Questions and Predictions on a Nanobody Against Glutaredoxin

The surface this nanobody covers is a mixed one: one face of a helix, the strands beside it and the loops that join them, with oily patches set among charged side chains. It belongs to a glutaredoxin from Bacillota, and the sequence used may be one domain of the protein. Glutaredoxins are small proteins that help cells manage disulfide bonds.

Target, glutaredoxin: MNPAEIIIIADGEATACCTEAPDLHTQIRYLAQGLSLAYGDQLTVEFLDLRQAPDHPLVRQVQAEGRRLPLLIFNREVKFEGGIPLLALKTMLERAGIFPRNGGESR

Starting nanobody: QVQLQESGGGLVQPGGSLRLSCAASGSISDIYRVGWYRQPPGKQREWVATINYYGGTKYADSVKGRFAISRDNAKNTVYLQMNDLKPEDTAVYYCNAYGLTDESWGQGTQVTVSS

The predicted pose of the binder on its target:
């Protein structure tokens, strides 16, 4: 089974678009950690801060295309931009056959 | 277009070590992730290790602590150091480069762990 790729790109200086009490960078960092813990080897998860990763090929591309941040790329396809809705993300993963594993186990 | 060439496979006894190499050539500027996968006899290909654009690494649980992925940017080469090899590590090992538009695979190198 090949792991699916999730790359999350955010601007650490940007204000969250909609609702969140912690700053956007902290929220996105928690999301990336949570995905890694919950899904284990099924996903490769990387968080890219626009300010700290300006030379990354994907960061250059999304800036050139004028994409709205934060965004989530799943297997090289932008699935969410301008926000990352957690329920929709979970549903997308389930439709791809990706279900939580390590996050639910005690060992 | 990226071309990948694996090398370093072979026959080794349990407990032994091998280092695999993956040399990349061609249009490599768009590559942002390189990984190792393996296909054991009669089984589906499975992920082993990944190294990202900034050198961060991740490993499958089955190889964690025994395998190490590393990179030499001057040679455009990624390595997989495999230590404490076990018979279940027997497989064809593939290098994979993940770029903006597509991914590239090498042709594979056989690793056989047998006494």
């Amino acid at each position: 089974m090949n792991p699916a790729e999730i790359i999350i790109i955010a601007d650490g200086e940007a204000t969250a678009c909609c609702t969140e009490a912690p700053d956007l960078h902290t929220q996105i960092r928690y999301l990336a950690q949570g995905l890694s813990l919950a899904y284990g080897d099924q996903l490769t998860v990387e968080f890219l801060d626009l300010r700290q990763a300006p030379d990354h090929p994907l960061v250059r591309q999304v800036q050139a295309e004028g994409r709205r941040l934060p965004l989530l790329i799943f297997n090289r396809e932008v699935k969410f931009e301008g926000g990352i809705p957690l329920l929709a993300l979970k549903t997308m993963l389930e439709r791809a056959g990706i279900f939580p594993r390590n996050g639910g186990e005690s060992r | 277009q990226v071309q990948l060439q694996e090398s370093g496979g072979g026959l080794v006894q349990p407990g032994g070590s091998l280092r695999l190499s993956c040399a990349a050539s061609g249009s490599i500027s768009d590559i942002y992730r390189v990984g190792w996968y393996r296909q054991p006899p009669g089984k589906q290909r499975e992920w082993v290790a990944t190294i990202n654009y900034y050198g961060g690494t991740k490993y499958a649980d089955s190889v964690k602590g025994r395998f190490a992925i590393s990179r030499d940017n001057a040679k455009n080469t990624v390595y997989l150091q495999m230590n404490d090899l076990k018979p279940e590590d027997t497989a064809v090992y593939y290098c994979n480069a993940y770029g903006l538009t597509d991914e590239s695979w090498g042709q594979g190198t056989q690793v056989t762990v047998s006494s």

Residues are numbered sequentially along each chain. On the target, the helix offers Pro57, Leu58, Arg60, Gln61, Val62 and Glu65. The strands offer Glu5, Ile7, Thr44, Glu46, Leu48, Ile73, Glu77 and Val78, and the loops add residues such as Asn2, Pro3, Ala53, Asp55, His56, Arg67 and Arg76.

The starting nanobody meets this surface with all three of its binding loops. In CDR1, Tyr32 hydrogen-bonds to Glu5 and lies against Ile7, His56, Pro57 and Leu58, while Arg33 pairs with Glu5 and hydrogen-bonds to Thr44. In CDR2, Asn52 rests on Glu46, Tyr53 covers the Asp55 to Pro57 stretch, and Tyr54 sits on Ala53. In CDR3, Tyr98 touches Glu5 and Arg76, and Leu100 touches Pro57, Leu58 and Gln61. From the framework, Trp47 leans on Pro3 and Asp41.

The structures and binding effects here all come from computation; none was measured. Whether any of these designs really binds is unknown. Each mutant below is compared with the working design, meaning the best one so far, which at first is the starting nanobody.

When you have a moment, I would like to know how the S29N + Y53Q + D102E mutant compares with the working design in its affinity for the target. Ser29 in CDR1 only grazes Pro57, and Asp102 in CDR3 only grazes Arg76. Tyr53 in CDR2 does more: its side chain hydrogen-bonds to the backbone of Asp55, and it packs against Asp55, His56 and Pro57.

Prediction: it falls far short of the working design, which stays as it was. The model cannot place this mutant reliably, so there are no new contacts to read. Losing the aromatic ring of Tyr53 may matter most, since the other two residues touch little, but the three mutations are not separated.

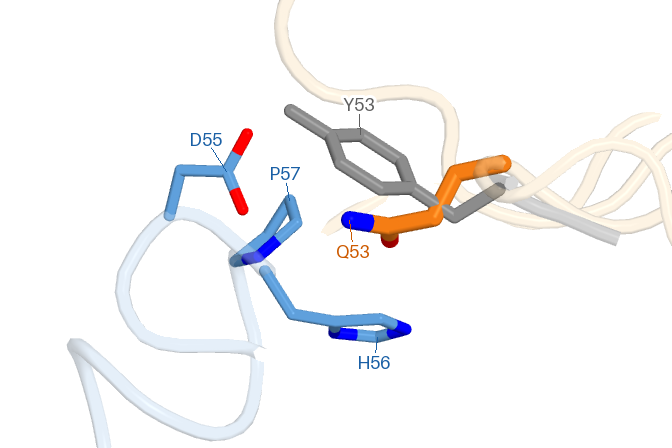
Close-up of Y53Q laid onto the earlier design's pose, with the old side chain in gray, the new one in orange and target residues Asp55, His56 and Pro57 in blue. The close-ups each come from a single predicted structure, whose polar contacts are dashed; some don't hold up in repeat predictions, and the text doesn't count them.

Can the I31V mutant out-bind the working design? Ile31 sits in CDR1, where it makes only slight contact with the target's Pro57.

Prediction: no, it ties, and the working design is kept. Val31 grazes Pro57 just as Ile31 did. Both side chains are oily and similar in size, so a small trim at the margin of the interface would be expected to change little.

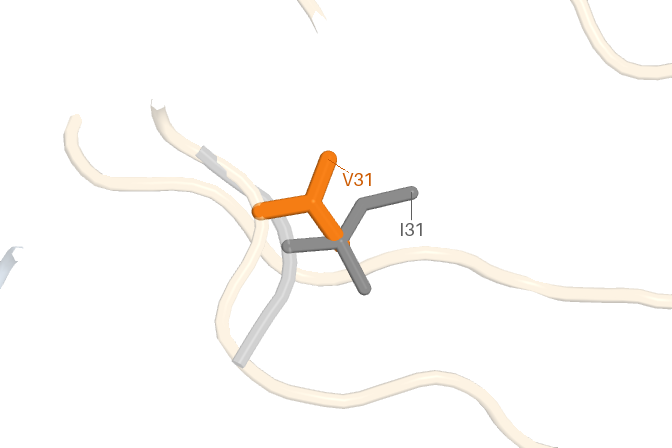
Close-up of I31V, where no target residue is close enough to be drawn.

True or false: compared with the working design, Y53F + L100Q changes binding to the target very little. Tyr53 hydrogen-bonds to the backbone of Asp55 and packs on Asp55, His56 and Pro57. Leu100, in CDR3, lies on Pro57, Leu58 and Gln61 of the target's helix.

Prediction: false; binding deteriorates, and by a large margin. The working design is unchanged. No dependable pose comes out of the model. Phe53 keeps an aromatic ring but cannot make the tyrosine's hydrogen bond, and Gln100 puts a polar group where an oily one sat. Either change could plausibly hurt, and this mutant cannot say which does.

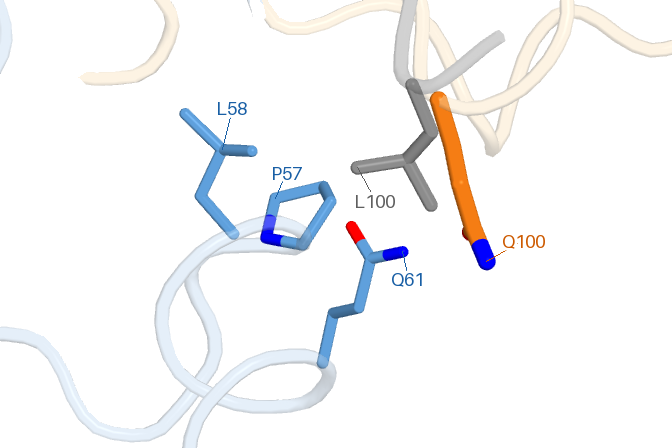
Close-up of L100Q laid onto the earlier design's pose, with target residues Pro57, Leu58 and Gln61.

Does Y53Q + D102T hurt the binder's binding? Tyr53 holds the same place over Asp55, His56 and Pro57, including its hydrogen bond to the backbone of Asp55. Asp102 is at the edge, just brushing Arg76.

Prediction: yes, it hurts binding severely, and neither mutation is kept. Again the model offers no trustworthy placement. Glutamine is polar but has no ring to lay against His56 and Pro57, which is a likely part of the loss. The change at Asp102 comes along with it, so the blame cannot be assigned firmly.

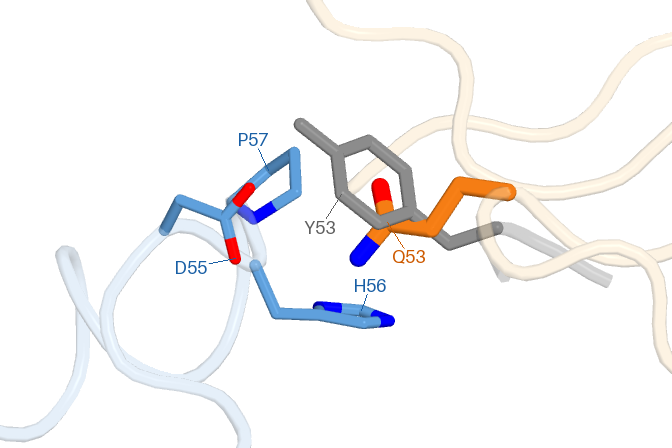
Close-up of Y53Q laid onto the earlier design's pose, with target residues Asp55, His56 and Pro57.

Gain, loss or no change from Y98R + G99M? Both residues are in CDR3. Tyr98 packs on Glu5 and Arg76, while Gly99 merely skims Arg76.

Prediction: gain, and a large one. Both mutations are carried forward into the working design. Arg98 still packs on Glu5 and Arg76 and now forms a salt bridge with Glu5. Met99 touches Arg76 no more than glycine did. Elsewhere, the backbone of Ser29 gains a hydrogen bond to Arg60, and Lys58 comes to rest on Thr44. A positive charge facing the acidic Glu5 is the likeliest reason, though the two mutations were made together.

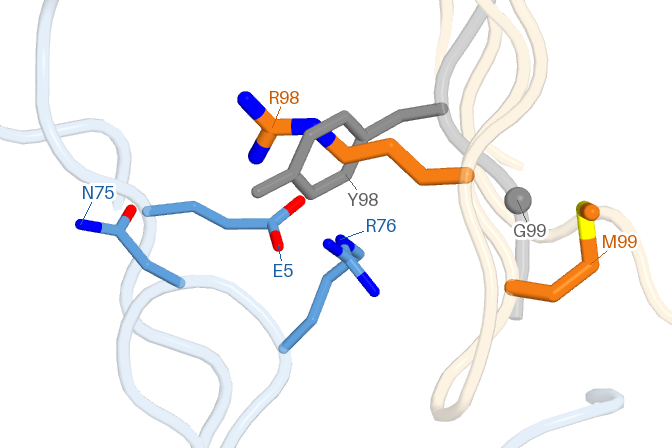
Close-up of Y98R and G99M, with target residues Glu5, Asn75 and Arg76.

When you have a moment, I would like to know how the S29E mutant compares with the working design in its affinity for the target. Ser29 now hydrogen-bonds to Arg60 through its backbone, not its side chain.

Prediction: it matches the working design closely, so the serine stays. Glu29 makes the same backbone hydrogen bond to Arg60. Because that bond does not depend on the side chain, swapping the side chain may matter little. The added negative charge near Arg60 brings no modelled salt bridge.

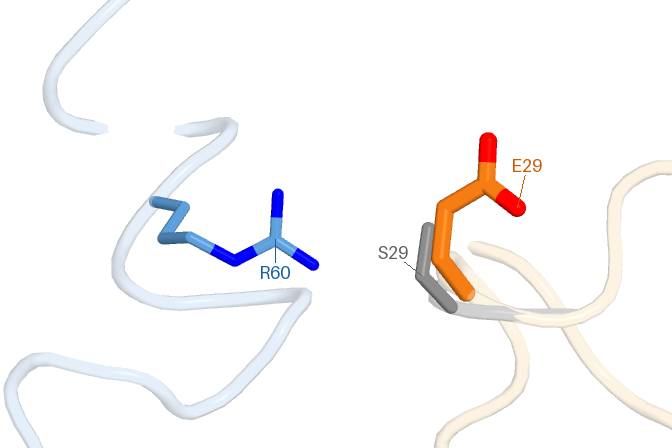
Close-up of S29E, with target residue Arg60.

Can the Y54L mutant out-bind the working design? Tyr54, in CDR2, packs on Ala53 and His56.

Prediction: no, it ties, and tyrosine is kept. Leu54 makes only light contact with Glu46, Leu48, Ala53 and His56. Some contacts elsewhere go too: Tyr32 no longer packs on His56, and Asp102 and Glu103 lose their hold on Arg76. On contacts alone one might expect a loss, so they do not explain the tie. It does suggest that an oily side chain is tolerated here.

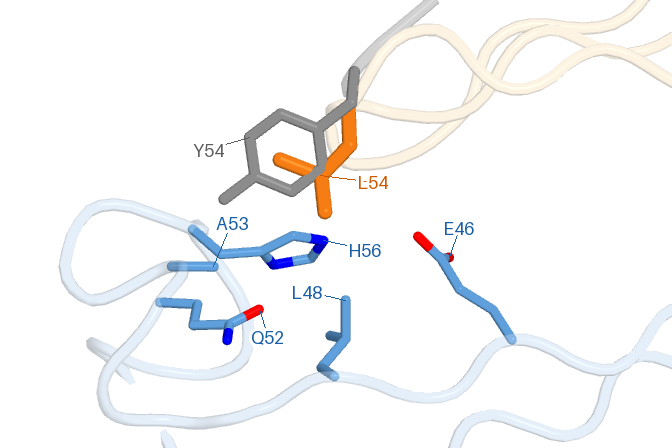
Close-up of Y54L, with target residues Glu46, Leu48, Gln52, Ala53 and His56.

True or false: compared with the working design, L100D changes binding to the target very little. Leu100 now packs on Leu58, Gln61, Ile73 and Arg76, bridging the helix and a neighbouring strand.

Prediction: false; binding deteriorates greatly, and leucine stays. Asp100 keeps only its contact with Gln61. The backbone hydrogen bonds from Ser29 to Arg60 and from Asp102 to Arg76 vanish as well. With a single mutation, the loss traces to this position. The likely reason is that a charged side chain is a poor partner for the oily Leu58 and Ile73.

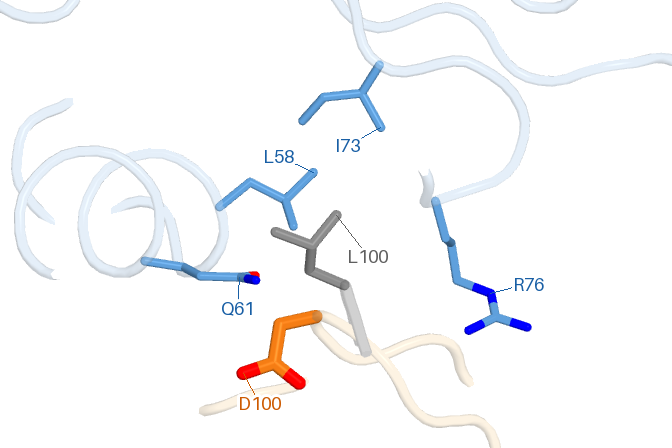
Close-up of L100D, with target residues Leu58, Gln61, Ile73 and Arg76.

Does Y32F hurt the binder's binding? Tyr32, in CDR1, hydrogen-bonds to Glu5 and packs on Glu5, Ile7, His56, Pro57 and Leu58. The mutation removes only its hydroxyl group.

Prediction: yes, it hurts binding, and badly, so tyrosine stays. Phe32 still packs on Ile7, His56, Pro57 and Leu58, but its contacts with Glu5 are gone. Arg33 also loses its hydrogen bond to Thr44 and its packing on Glu5. New contacts from Asp30 and Leu100 to Gln61 do not make up for this. The ring alone seems insufficient; the hydroxyl's bond to Glu5 appears to count.

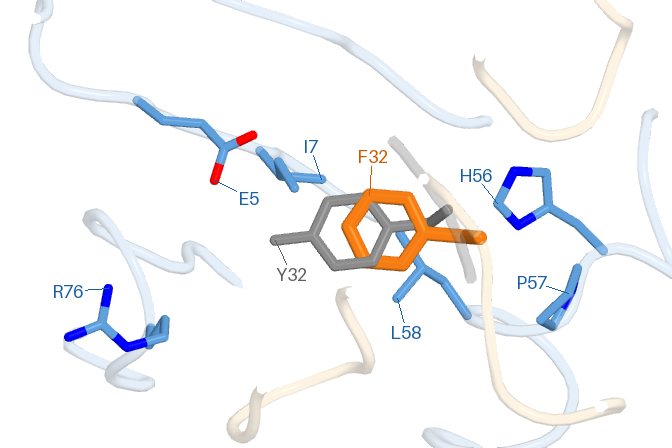
Close-up of Y32F, with target residues Glu5, Ile7, His56, Pro57, Leu58 and Arg76.

Gain, loss or no change from S29R + Y53N? Ser29 offers its backbone hydrogen bond to Arg60. Tyr53 packs on Asp55, His56 and Pro57.

Prediction: loss, and a heavy one. The working design does not change. The model settles on no reliable pose. Asparagine is small and polar and cannot replace the broad ring of Tyr53, while Arg29 brings a positive charge close to the target's own Arg60. Both are reasonable suspects, and the pair is not separated.

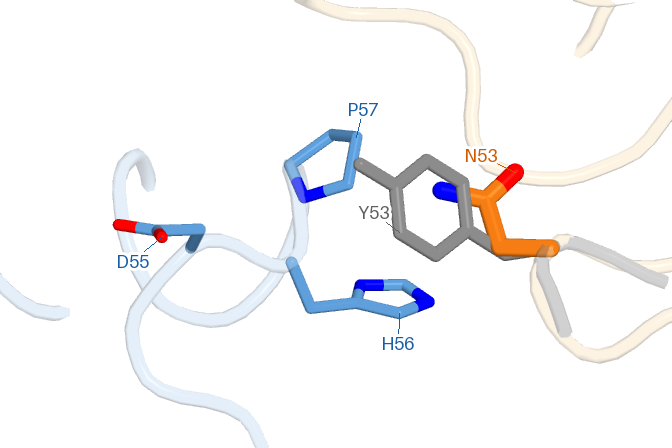
Close-up of Y53N, with target residues Asp55, His56 and Pro57.

When you have a moment, I would like to know how the R33K mutant compares with the working design in its affinity for the target. Arg33, in CDR1, forms a salt bridge with Glu5, packs on Glu5 and Thr44, and hydrogen-bonds to Thr44.

Prediction: it outperforms the working design by a clear margin, and Lys33 is carried forward. The lysine gives up the contacts with Thr44 but forms salt bridges with both Glu5 and Glu46. Tyr32 now also packs on Arg76, and Thr101 gains a backbone-to-backbone hydrogen bond with Arg76. Keeping the positive charge while serving two acidic residues is the probable benefit.

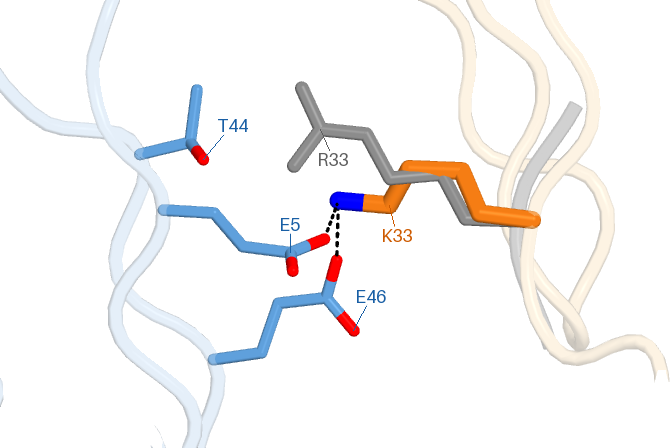
Close-up of R33K, with target residues Glu5, Thr44 and Glu46.

Can the S29T + Y54E + L100T mutant out-bind the working design? Ser29 hydrogen-bonds to Arg60 through its backbone. Tyr54 packs on Leu48 and His56, and Leu100 packs on Leu58, Gln61 and Ile73.

Prediction: no, it falls far short, and none of the three is kept. Thr29 only skims Pro57 and Arg60. Glu54 ends up near Glu46, a like charge, and Thr100 packs on Pro57, Leu58 and Gln61 but no longer reaches Ile73. Arg98 and Thr101 also lose contacts with Arg76. Repulsion between Glu54 and Glu46 probably contributes, but its share cannot be isolated.

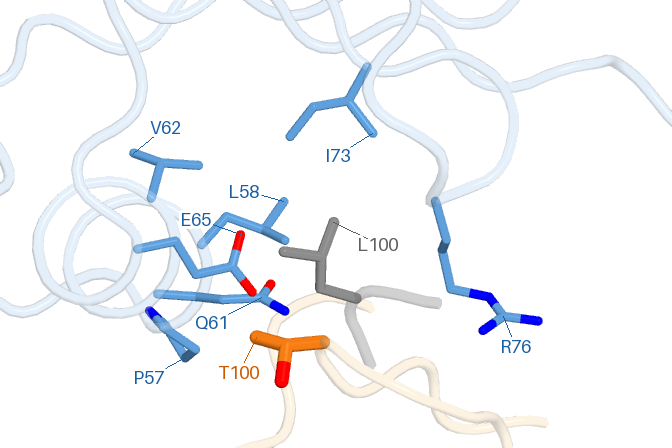
Close-up of L100T, with target residues Pro57, Leu58, Gln61, Val62, Glu65, Ile73 and Arg76.

True or false: compared with the working design, D30S changes binding to the target very little. Asp30, in CDR1, hydrogen-bonds to Gln61 on the target's helix.

Prediction: true, and the aspartate stays. Ser30 loses that hydrogen bond and merely brushes Pro57, while Leu100 picks up packing on Val78. The bond to Gln61 therefore seems to be worth little overall, perhaps because it is a polar contact that something else can offset.

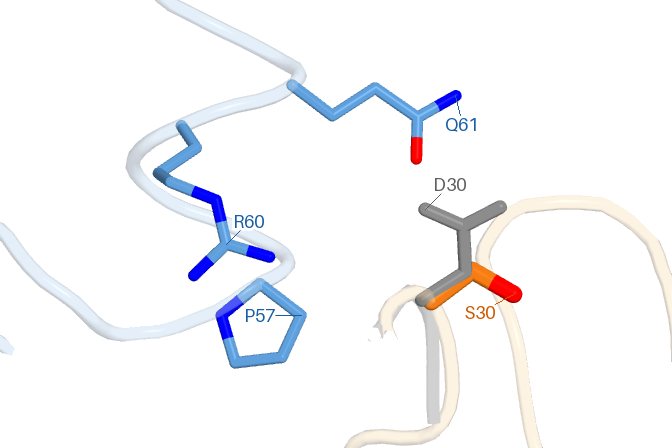
Close-up of D30S, with target residues Pro57, Arg60 and Gln61.

Does S29D + Y32R hurt the binder's binding? Ser29 supplies its backbone hydrogen bond to Arg60. Tyr32 hydrogen-bonds to Glu5 and packs on Glu5, Ile7, His56, Pro57, Leu58 and Arg76.

Prediction: yes, it hurts binding severely, and the working design stands. The model finds no dependable pose. Arg32 could in principle suit the acidic Glu5, but it has no aromatic ring to cover the oily residues nearby, which is the likelier source of the loss. S29D was made at the same time, so some doubt remains.

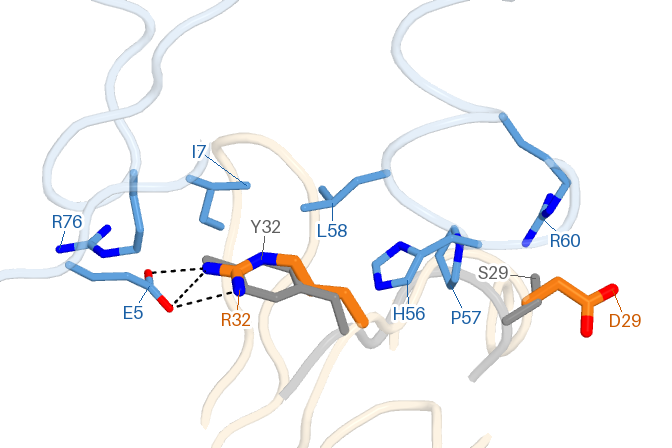
Close-up of Y32R and S29D, with target residues Glu5, Ile7, His56, Pro57, Leu58, Arg60 and Arg76.

Gain, loss or no change from I31V + Y54F + T101Y? Ile31 just touches Pro57. Tyr54 packs on Leu48 and His56. Thr101, in CDR3, joins Arg76 by a backbone-to-backbone hydrogen bond.

Prediction: gain, a clear one, and all three mutations are carried forward. Val31 touches Pro57 as lightly as before. Phe54 keeps Leu48 and His56 and adds Ala53. Tyr101 keeps the backbone bond to Arg76, hydrogen-bonds to Glu65 and Arg67, and packs on Glu65, Glu77 and Val78. Most of the new contacts belong to Tyr101, whose larger, aromatic and partly polar side chain reaches residues threonine did not. Still, the gain belongs to the set.

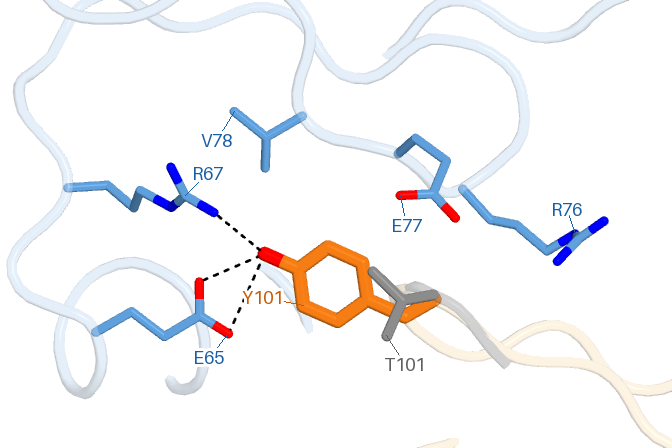
Close-up of T101Y, with target residues Glu65, Arg67, Arg76, Glu77 and Val78.

When you have a moment, I would like to know how the Y32M + Y53F + Y101F mutant compares with the working design in its affinity for the target. All three tyrosines hydrogen-bond to the target: Tyr32 to Glu5, Tyr53 to the backbone of Asp55, and Tyr101 to Glu65 and Arg67. Each also packs on its neighbours.

Prediction: it falls far short of the working design, which keeps its tyrosines. No reliable pose emerges. None of the new side chains has a hydroxyl, so all of those side-chain hydrogen bonds would be lost, a plausible cause. How much each position contributes is not shown.

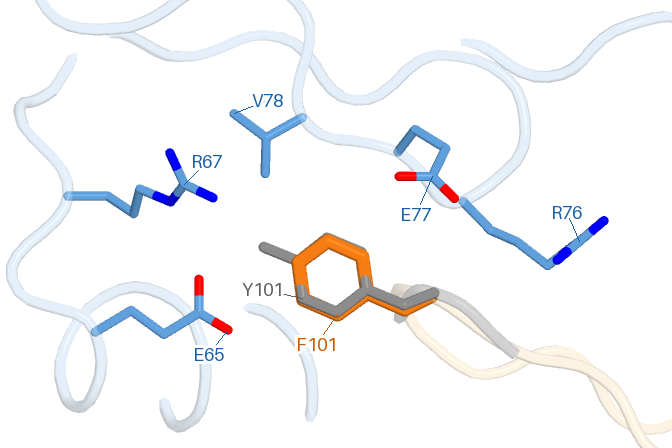
Close-up of Y101F laid onto the earlier design's pose, with target residues Glu65, Arg67, Arg76, Glu77 and Val78.

Can the D30N + Y53Q + E103G mutant out-bind the working design? Asp30 hydrogen-bonds to Gln61. Tyr53 hydrogen-bonds to the backbone of Asp55 and packs on His56 and Pro57. Glu103, in CDR3, packs on Arg76 and forms a salt bridge with it.

Prediction: no, it falls far short, and nothing is carried forward. The model gives no pose worth reading. Gly103 has no side chain to pair with Arg76, and Gln53 has no ring, so each may cost something. A single combined result cannot divide the loss among the three mutations.

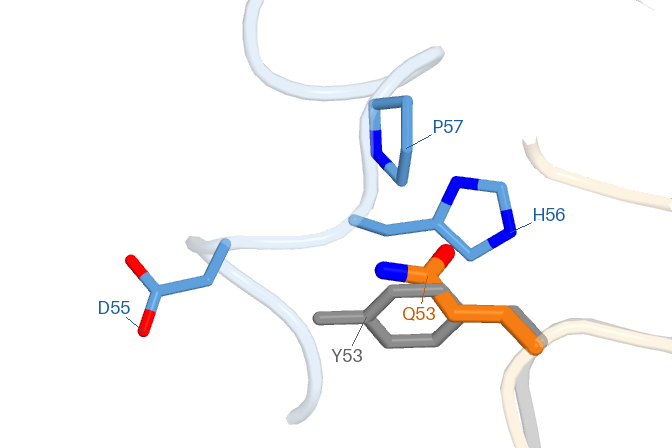
Close-up of Y53Q laid onto the earlier design's pose, with target residues Asp55, His56 and Pro57.

True or false: compared with the working design, Y32M changes binding to the target very little. Tyr32 still hydrogen-bonds to Glu5 and packs on Glu5, Ile7, His56, Pro57, Leu58 and Arg76.

Prediction: false; binding deteriorates greatly, and tyrosine remains. The model cannot settle the mutant in a reliable pose. Methionine is oily and flexible, but it has neither the aromatic ring nor the hydroxyl. Here the mutation stands alone, so the predicted loss does belong to this position.

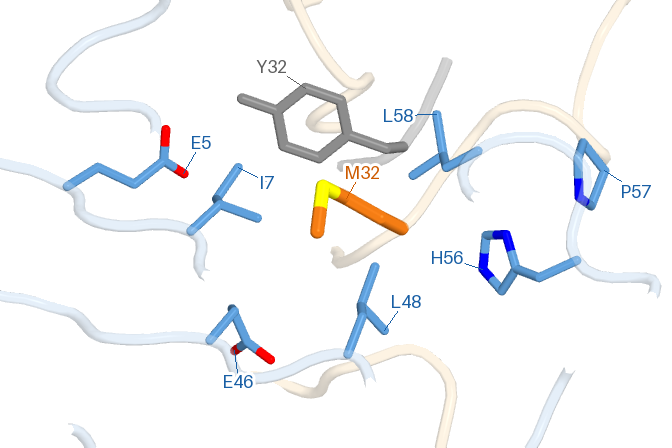
Close-up of Y32M, with target residues Glu5, Ile7, Glu46, Leu48, His56, Pro57 and Leu58.

Does L100F + D102N hurt the binder's binding? Leu100 packs on Leu58, Gln61 and Ile73, and Asp102 lightly touches Arg76.

Prediction: yes, it hurts binding, clearly though not drastically, and both original residues stay. Phe100 keeps all of leucine's contacts and adds Val78, and Asn102 touches Arg76 as lightly as before. Asp30 even gains a salt bridge with Arg60. Against that, Tyr32 and Tyr101 lose contacts with Arg76, and Tyr101 no longer packs on Glu77. The bulkier ring may disturb these neighbours, but the two mutations are not separated.

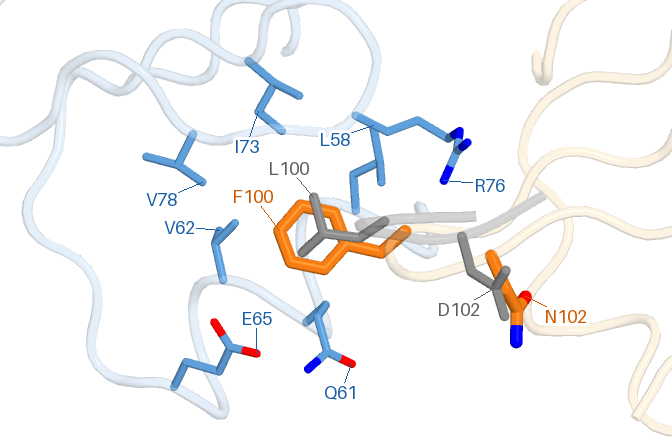
Close-up of L100F and D102N, with target residues Leu58, Gln61, Val62, Glu65, Ile73, Arg76 and Val78.

Which design is best overall, then? It is the working design as it stood after I31V + Y54F + T101Y, which also carries Y98R, G99M and R33K. It is predicted to bind far better than the starting nanobody, and its modelled interface is a confident one.

Final design: QVQLQESGGGLVQPGGSLRLSCAASGSISDVYKVGWYRQPPGKQREWVATINYFGGTKYADSVKGRFAISRDNAKNTVYLQMNDLKPEDTAVYYCNARMLYDESWGQGTQVTVSS

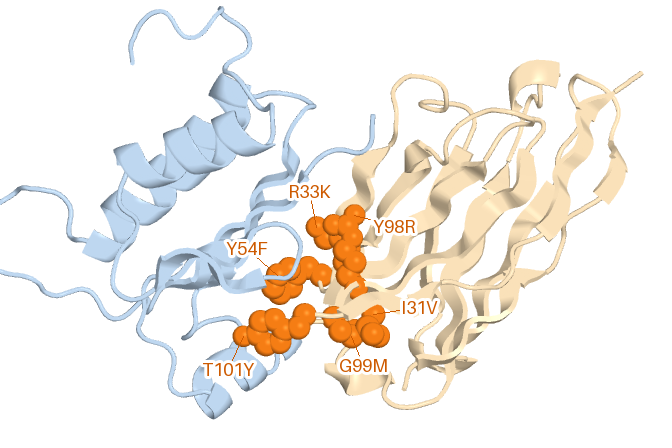
The whole final complex, with the target in pale blue, the binder in pale orange and the side chains that differ from the start shown as orange spheres.

What does this target want from a binder? The predictions favor a tyrosine at position 32 most plainly. Phenylalanine and methionine are each predicted to do far worse there on their own, so both the ring over Ile7, His56, Pro57 and Leu58 and the hydroxyl bonded to Glu5 seem to be needed. Position 53 also looks best as tyrosine, over His56 and Pro57, although every replacement there came with other mutations.

The acidic pair Glu5 and Glu46 calls for positive charge. Lysine at 33 is favored over arginine on its own evidence, and arginine at 98 is favored as part of a pair with Met99. A negative charge near Glu46, as in Y54E, is probably best avoided, though that mutation was never tried alone; position 54 appears to suit an oily or aromatic side chain.

Position 100 needs an oily side chain of leucine's size, facing Leu58 and Ile73. Aspartate is clearly unfavorable there, and glutamine, threonine and phenylalanine all appeared in weaker mutants, though never alone. At 101, tyrosine is favored for its reach to Glu65, Arg67 and Val78, with the caution that it arrived in company. Glu103 pairs sensibly with Arg76 and is worth keeping, but it was never tested by itself.

The rim is more forgiving. Valine for isoleucine at 31, serine for aspartate at 30 and glutamate for serine at 29 each change the predicted binding little. One loose end is the binder's Asp61, which sits near the target's Asp41, a like charge that no mutant addressed.